# Mutational analysis of an antibody Fv designed against a VbhA domain protein

The target was an antitoxin VbhA domain-containing protein from Neomicrococcus, possibly a single domain of it. The site comprised two helical stretches and their connecting loop, with leucines set among charged and polar residues.

Target sequence: MTGDKFHPNIGSPVVEHTTSLEQALAMAEANEKQAKRLLDDAKKKFAAGDIPQSRLDELQRLYDTAVEDHIRTNRES

Starting Fv: VH: QVQLQQPGAELVMPGASVKLSCKASGYNLIFQAMHWVKQRPGEGLEWIGEIFLAKGETNDNQKFKGKATLTVDKSSSTAYMQLSSLTSEDSAVYYCARYVITDLSSTAMDYWGQGTSVTVSS VL: DIQMTQSPSSLSASLGGKVTITCKASQDISNFLAWYQHKPGKGPRLLIHYTSTLQPGIPSRFSGSGSGRDYSFSISNLEPVDIATYYCLQSWYGFTFGAGTKLELK

Predicted structure:
Amino acid sequence: MTGDKFHPNIGSPVVEHTTSLEQALAMAEANEKQAKRLLDDAKKKFAAGDIPQSRLDELQRLYDTAVEDHIRTNRES
Amino acid sequence: QVQLQQPGAELVMPGASVKLSCKASGYNLIFQAMHWVKQRPGEGLEWIGEIFLAKGETNDNQKFKGKATLTVDKSSSTAYMQLSSLTSEDSAVYYCARYVITDLSSTAMDYWGQGTSVTVSS
Amino acid sequence: DIQMTQSPSSLSASLGGKVTITCKASQDISNFLAWYQHKPGKGPRLLIHYTSTLQPGIPSRFSGSGSGRDYSFSISNLEPVDIATYYCLQSWYGFTFGAGTKLELK
């Protein structure tokens, strides 16, 4: 077996562990970005009268949760 | 495929409480809320409330204040609804339904469980 | 509290025909209106959200329209599988279902 098989992150304990942590961090980053996009859009829609205040408040809390989760996941990596 | 698993039936005594479960599948709970809906025999659908799965925040229909309590166990991705002080008026099918926040104009539940039939004995 | 008035309560239509169901809200709900199909023994199925946006996998013979307080739902080219009860749901002021419309084919 002469070399690494490519995109290698399957079947090795170290590789699977690293891949699992990398996947968790990537998800946390994606979640924060999506939550931010939703919140930014919500602020615009609320100013236009297109969503209720309760909806804006919910998305603010969702963004705060995504940020907290991203910080925690990054600290663990 | 996303599946919401609910027990099929519960037979309960008047005055008792029952805790109905709704097990979600999948991951990424941050963007998910679970809704609960009641349907009495021969009647329409009635919204009970919602719970956001990541932190357990709820919004409830005031009609069900004191009757229904929504909780979530994040480790098992299971939402619960406890119905207290059961009477014959609580005999109904209870659905759980998932809402995933994908854009701001999408506030409808896109996946539903098959329902739990609760019968309060007479 | 918001009220949703769904009409008619029941209707009967021929295969291949078209039906229209309406929901009127007691206040402006800004297109926060969805349509569900419900068959006995199954959970409800989301057909349309945000007034007119068809869910993936739902046939284009289902359609929705409306604004403000007044919303309509139509099924064209009716098929036997369309026998069901249909509900609107508003989601601007909490969540409120219409009373439902039973559809029969004959």

Residues were numbered sequentially along each chain, not by an antibody scheme. All structures and binding effects were computed rather than measured and may be mistaken. Each round mutated the best design so far, termed the baseline.

## Round 1. Heavy p.Ala33Phe/light p.Phe95Tyr

Neither heavy Ala33 (CDR-H1) nor light Phe95 (CDR-L3) had steady target contact. Relative to the baseline, the paired mutations strengthened the predicted interaction, and both were retained. Heavy Phe33 met target Glu58, heavy Phe52 moved from target Glu58 to Thr65, and light Tyr95 made no steady contact at this stage. The added ring may have filled a gap, but neither mutation was tested alone.

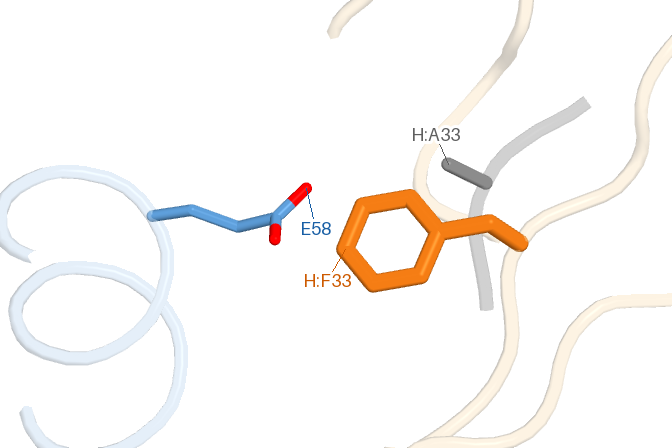
Heavy p.Ala33Phe with target Glu58, showing the old side chain in gray, the new one in orange and the target in blue. Each close-up shows one of several predicted models, with close polar atoms joined by dashes; the discussion ignores those that don't recur across predictions.

## Round 2. Heavy p.Lys55Phe

Heavy Lys55 (CDR-H2) lay against target Thr65 and formed a salt bridge with Glu68. Set against the baseline, the variant was a far weaker predicted binder and was discarded. Phenylalanine contacted target Leu62 and Thr65, but the salt bridge disappeared, the pose shifted, and heavy Asn28 lost its hydrogen bond to target Asn31. Hydrophobic contact apparently could not replace the charge pair.

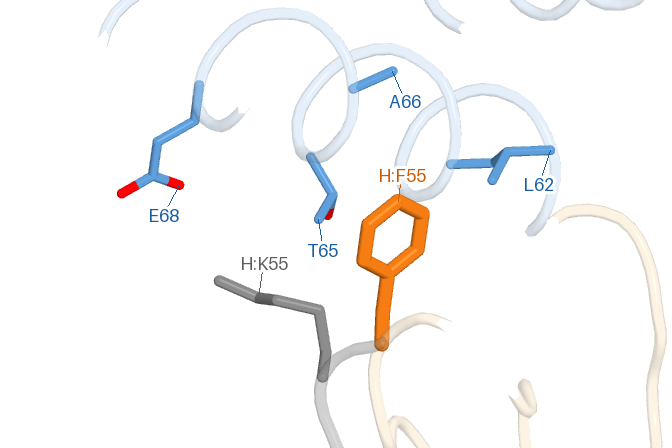
Heavy p.Lys55Phe with target Leu62, Thr65, Ala66 and Glu68.

## Round 3. Heavy p.Val100Phe

Heavy Val100 (CDR-H3) had no persistent target contact. The variant's modelled binding was judged better than the baseline's, and it was adopted. Phenylalanine also lacked steady contact, while the pose shifted and heavy Ile101 left target Leu62. The contacts did not explain the gain, although an effect on loop conformation was possible.

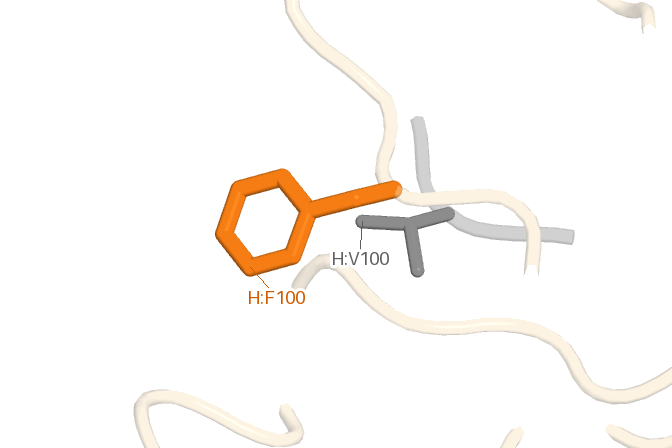
Heavy p.Val100Phe, with no target residue near enough to be drawn.

## Round 4. Heavy p.Tyr99Arg

Heavy Tyr99 (CDR-H3) rested against target Arg55 and hydrogen-bonded to it. The change increased predicted affinity and was carried forward. Arginine formed a salt bridge with target Glu58, which probably outweighed repulsion from nearby Arg55. Packing also rearranged: heavy Phe33 and Ile101 reached target Leu62 as heavy Ile30 left it, and heavy Ile101 also met target Glu58.

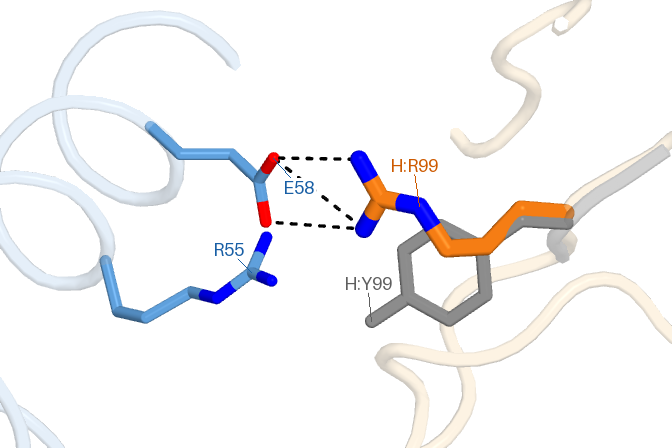
Heavy p.Tyr99Arg with target Arg55 and Glu58.

## Round 5. Heavy p.Arg99Lys

Heavy Arg99 paired with target Glu58 close to Arg55. Lysine made the predicted interaction neither stronger nor weaker, so arginine stayed. The salt bridge survived, suggesting that either cation sufficed. Target Arg55 exchanged hydrogen bonds with light Ser91 and Tyr95, present in the baseline by this stage, for bonds to the backbone of heavy Asp103, Leu104 and Ser106.

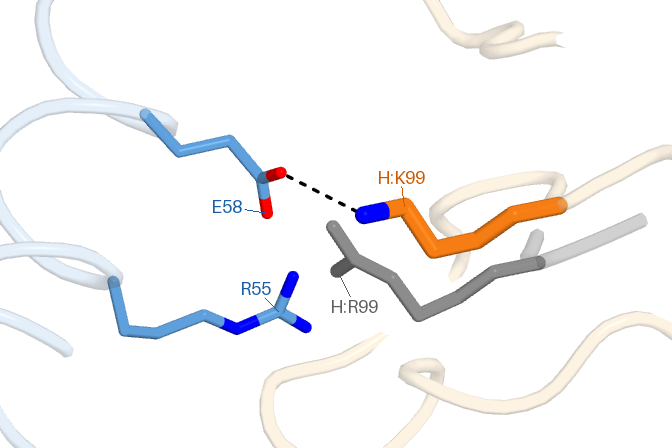
Heavy p.Arg99Lys with target Arg55 and Glu58.

## Round 6. Heavy p.Phe33Tyr

Heavy Phe33 contacted target Glu58 and Leu62. The variant was predicted to be an equivalent binder and was not adopted. Tyrosine kept the same partners, suggesting that the ring supplied the contact and the hydroxyl added little.

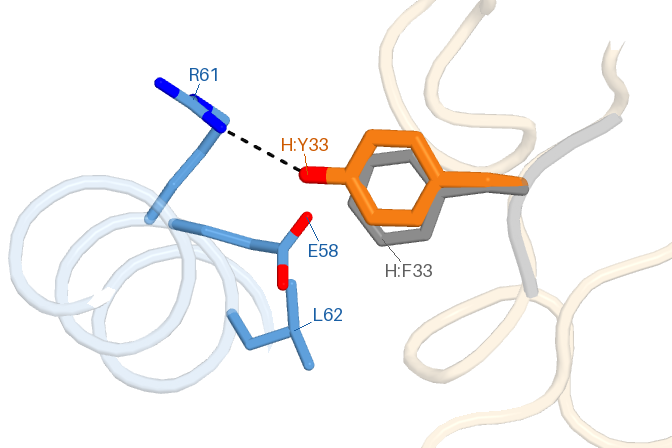
Heavy p.Phe33Tyr with target Glu58, Arg61 and Leu62.

## Round 7. Heavy p.Ile30Leu

Heavy Ile30 (CDR-H1) sat against target Ala66 and Asp69. Computed binding with leucine was judged equivalent, and the baseline stood. Leucine reached target Asn31, Leu62, Thr65 and Ala66, but heavy Lys55 lost target Thr65 and heavy Ile101 lost target Leu62. Packing thus seemed redistributed without net benefit.

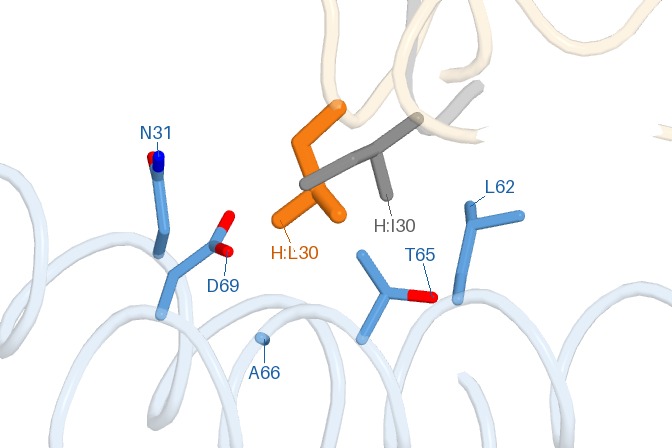
Heavy p.Ile30Leu with target Asn31, Leu62, Thr65, Ala66 and Asp69.

## Round 8. Heavy p.Tyr27Gly

Heavy Tyr27 (CDR-H1) leaned on target Met27. Removing its side chain did not appreciably alter predicted affinity, and tyrosine was kept. Glycine made no steady contact, implying that this interaction at the edge of the site contributed little.

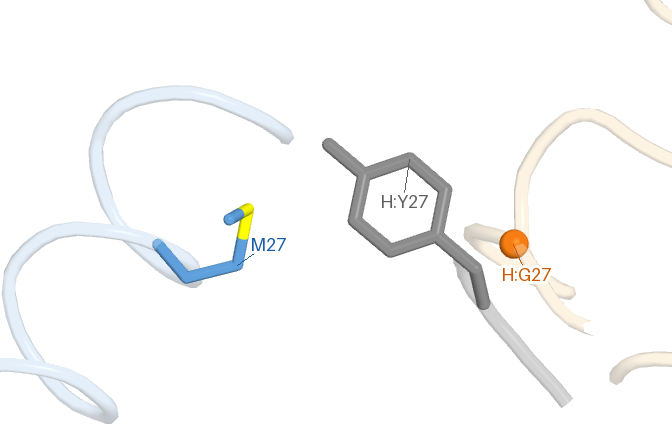
Heavy p.Tyr27Gly with target Met27.

## Round 9. Heavy p.Arg99Phe

Heavy Arg99 formed a salt bridge with target Glu58 beside the like-charged Arg55. Relative to the baseline, phenylalanine made the modelled interaction far weaker and was rejected. The ring lay against target Arg55, but the salt bridge was gone. Target Arg55 also lost heavy Thr107 and light Ser91 and Tyr95, while gaining a backbone hydrogen bond from heavy Ser106. Because the lysine variant had shed the same light-chain bonds without penalty, loss of the charge was the likelier cause.

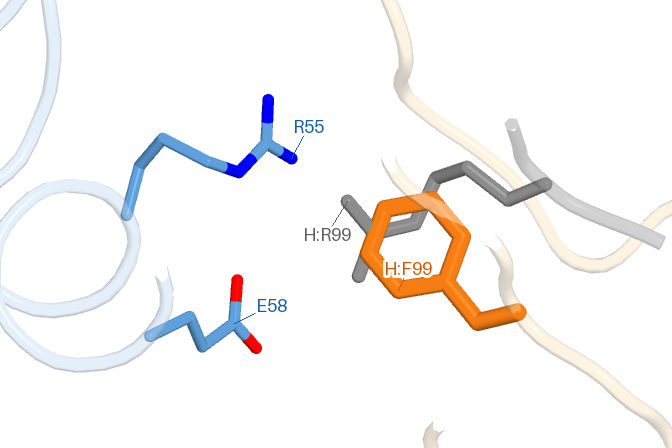
Heavy p.Arg99Phe with target Arg55 and Glu58.

## Round 10. Heavy p.Thr102Asn

Heavy Thr102 (CDR-H3) only grazed target Gln34 and Leu38. The variant was expected to bind about as well as the baseline and was set aside. Asparagine gained a backbone hydrogen bond with target Gln34, which may have done little more than replace a bond to water.

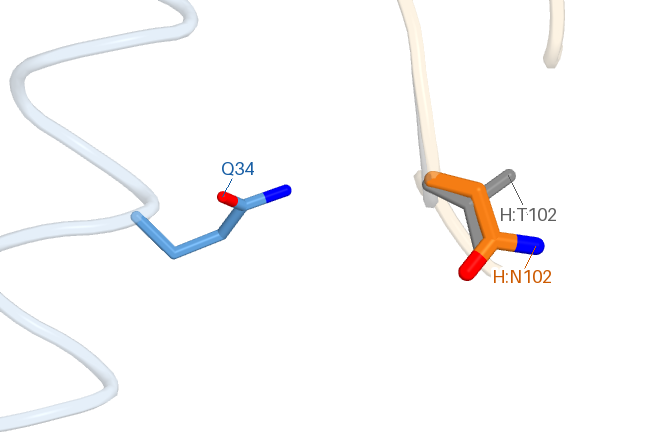
Heavy p.Thr102Asn with target Gln34.

## Round 11. Light p.Ser91Asp

Light Ser91 (CDR-L3) made a backbone hydrogen bond to target Arg55. Predicted binding with aspartate was judged comparable, and serine remained. The bond persisted and no salt bridge appeared, consistent with a main-chain contact that depended little on the side chain.

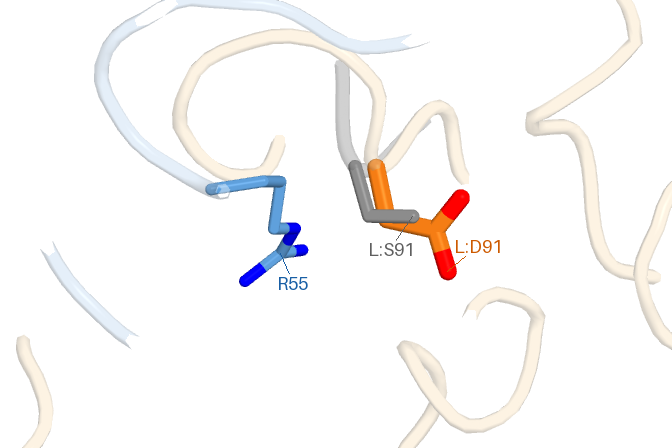
Light p.Ser91Asp with target Arg55.

## Round 12. Heavy p.Ile30Val

Heavy Ile30 touched target Ala66 and Asp69. Shortening it to valine left computed affinity essentially unchanged, and isoleucine was retained. Valine contacted target Asn31, Thr65 and Ala66. Together with round 7, this suggested that the surface accommodated several aliphatic shapes.

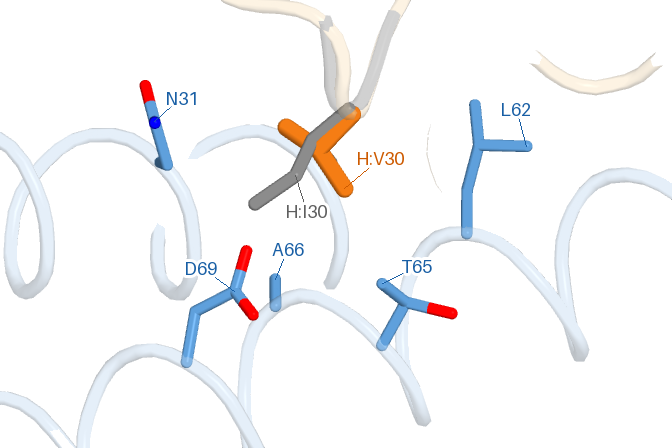
Heavy p.Ile30Val with target Asn31, Leu62, Thr65, Ala66 and Asp69.

## Round 13. Heavy p.Asp103Arg

Heavy Asp103 (CDR-H3) made only glancing contact with target Leu38. Reversing its charge neither strengthened nor weakened the predicted interaction, so the baseline was kept. Arginine was equally marginal, probably because this side chain had no charged target partner.

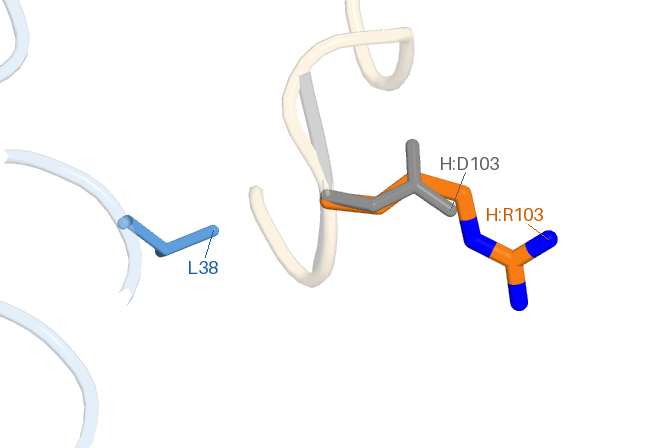
Heavy p.Asp103Arg with target Leu38.

## Round 14. Heavy p.Asp103Gln

The same heavy aspartate, at the fringe of target Leu38, was changed to a neutral amide. The variant was modelled as an equivalent binder and was not retained. Glutamine also merely brushed that leucine, supporting the inference that charge mattered little here.

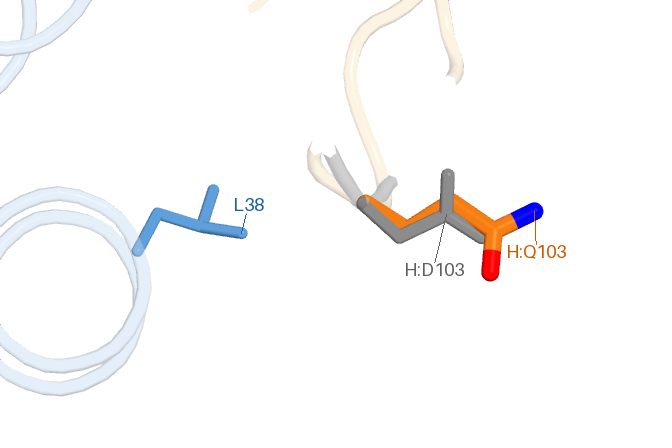
Heavy p.Asp103Gln with target Leu38.

## Round 15. Heavy p.Phe31Leu/light p.Trp92Gly

Heavy Phe31 (CDR-H1) nestled among target Asn31, Gln34, Ala35, Leu38 and Leu62, while light Trp92 (CDR-L3) covered target loop residues Asp50, Ile51 and Pro52. The variant's predicted binding was judged worse than the baseline's, and it was discarded. Heavy Leu31 kept only target Leu62, and light Gly92 scarcely reached target Pro52 and Arg55. Heavy Ile101 also lost target Glu58 and Leu62. New contacts of heavy Ile30 with target Asn31 and light Tyr93 with target Pro52 apparently did not compensate. Lost aromatic surface was the probable cause, although the two mutations' effects could not be separated.

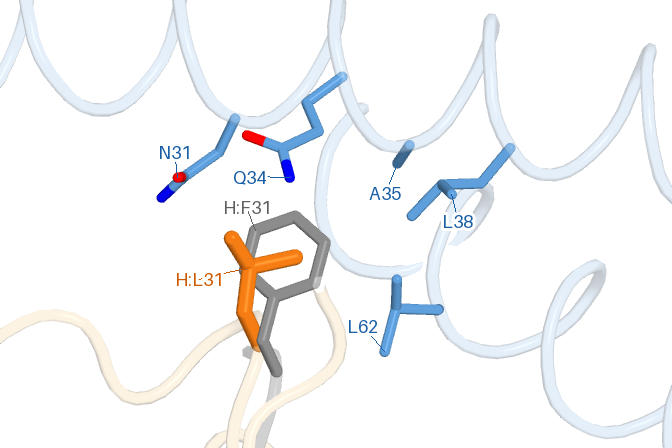
Heavy p.Phe31Leu with target Asn31, Gln34, Ala35, Leu38 and Leu62.

## Round 16. Heavy p.Ala54Val

Heavy Ala54 (CDR-H2) lay just within reach of target Thr65. The change did not noticeably alter expected affinity and was not adopted. Valine's contact remained slight, suggesting that the extra bulk filled no useful space.

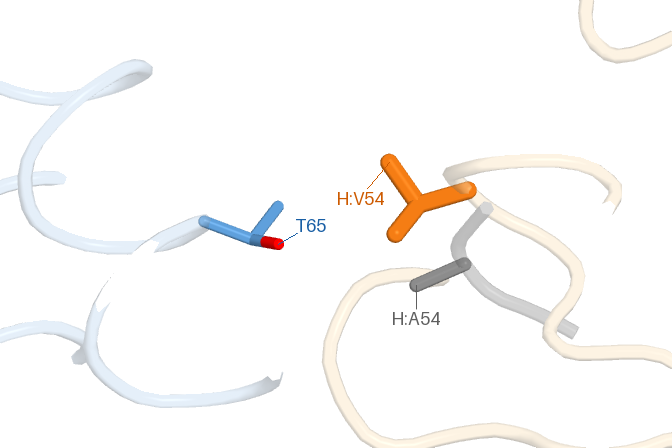
Heavy p.Ala54Val with target Thr65.

## Final design and target preferences

The best design was the round 4 baseline, carrying heavy p.Ala33Phe/p.Tyr99Arg/p.Val100Phe and light p.Phe95Tyr. Its predicted binding was far better than that of the starting Fv, and its interface was modelled with confidence.

Final Fv: VH: QVQLQQPGAELVMPGASVKLSCKASGYNLIFQFMHWVKQRPGEGLEWIGEIFLAKGETNDNQKFKGKATLTVDKSSSTAYMQLSSLTSEDSAVYYCARRFITDLSSTAMDYWGQGTSVTVSS VL: DIQMTQSPSSLSASLGGKVTITCKASQDISNFLAWYQHKPGKGPRLLIHYTSTLQPGIPSRFSGSGSGRDYSFSISNLEPVDIATYYCLQSWYGYTFGAGTKLELK

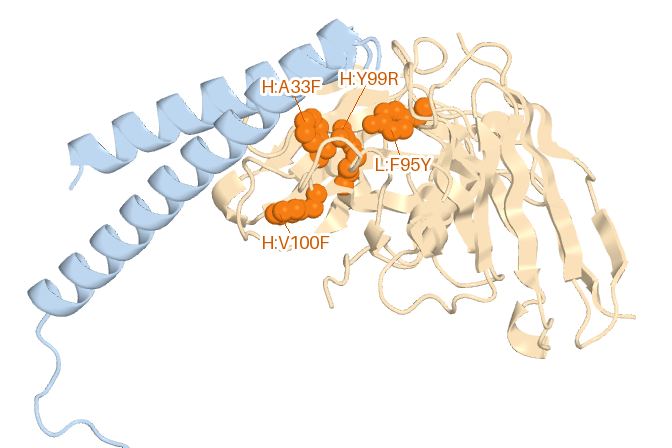
The final complex, with the target in pale blue, the binder in pale orange and side chains that differ from the start as orange spheres.

The predictions favored positive side chains facing the target's glutamates: arginine or lysine at heavy 99 for target Glu58, and lysine at heavy 55 for target Glu68. They also favored aromatic residues at heavy 31 and 33 around target Leu62 and at light 92 over the target loop, together with tyrosine at light 95, although this evidence came from paired mutations. Phenylalanine was preferred to valine at heavy 100 despite lacking steady contact. Other modelled contacts went untested, including the salt bridge from heavy Glu57 to target Arg61 and the aliphatic packing of heavy Ile101 and Leu104.

The substitutions tried at heavy 27, 30, 54, 102 and 103 and light 91 made little predicted difference. The predictions argued against trading either glutamate-facing cation for phenylalanine, and against shrinking heavy Phe31 and light Trp92 together.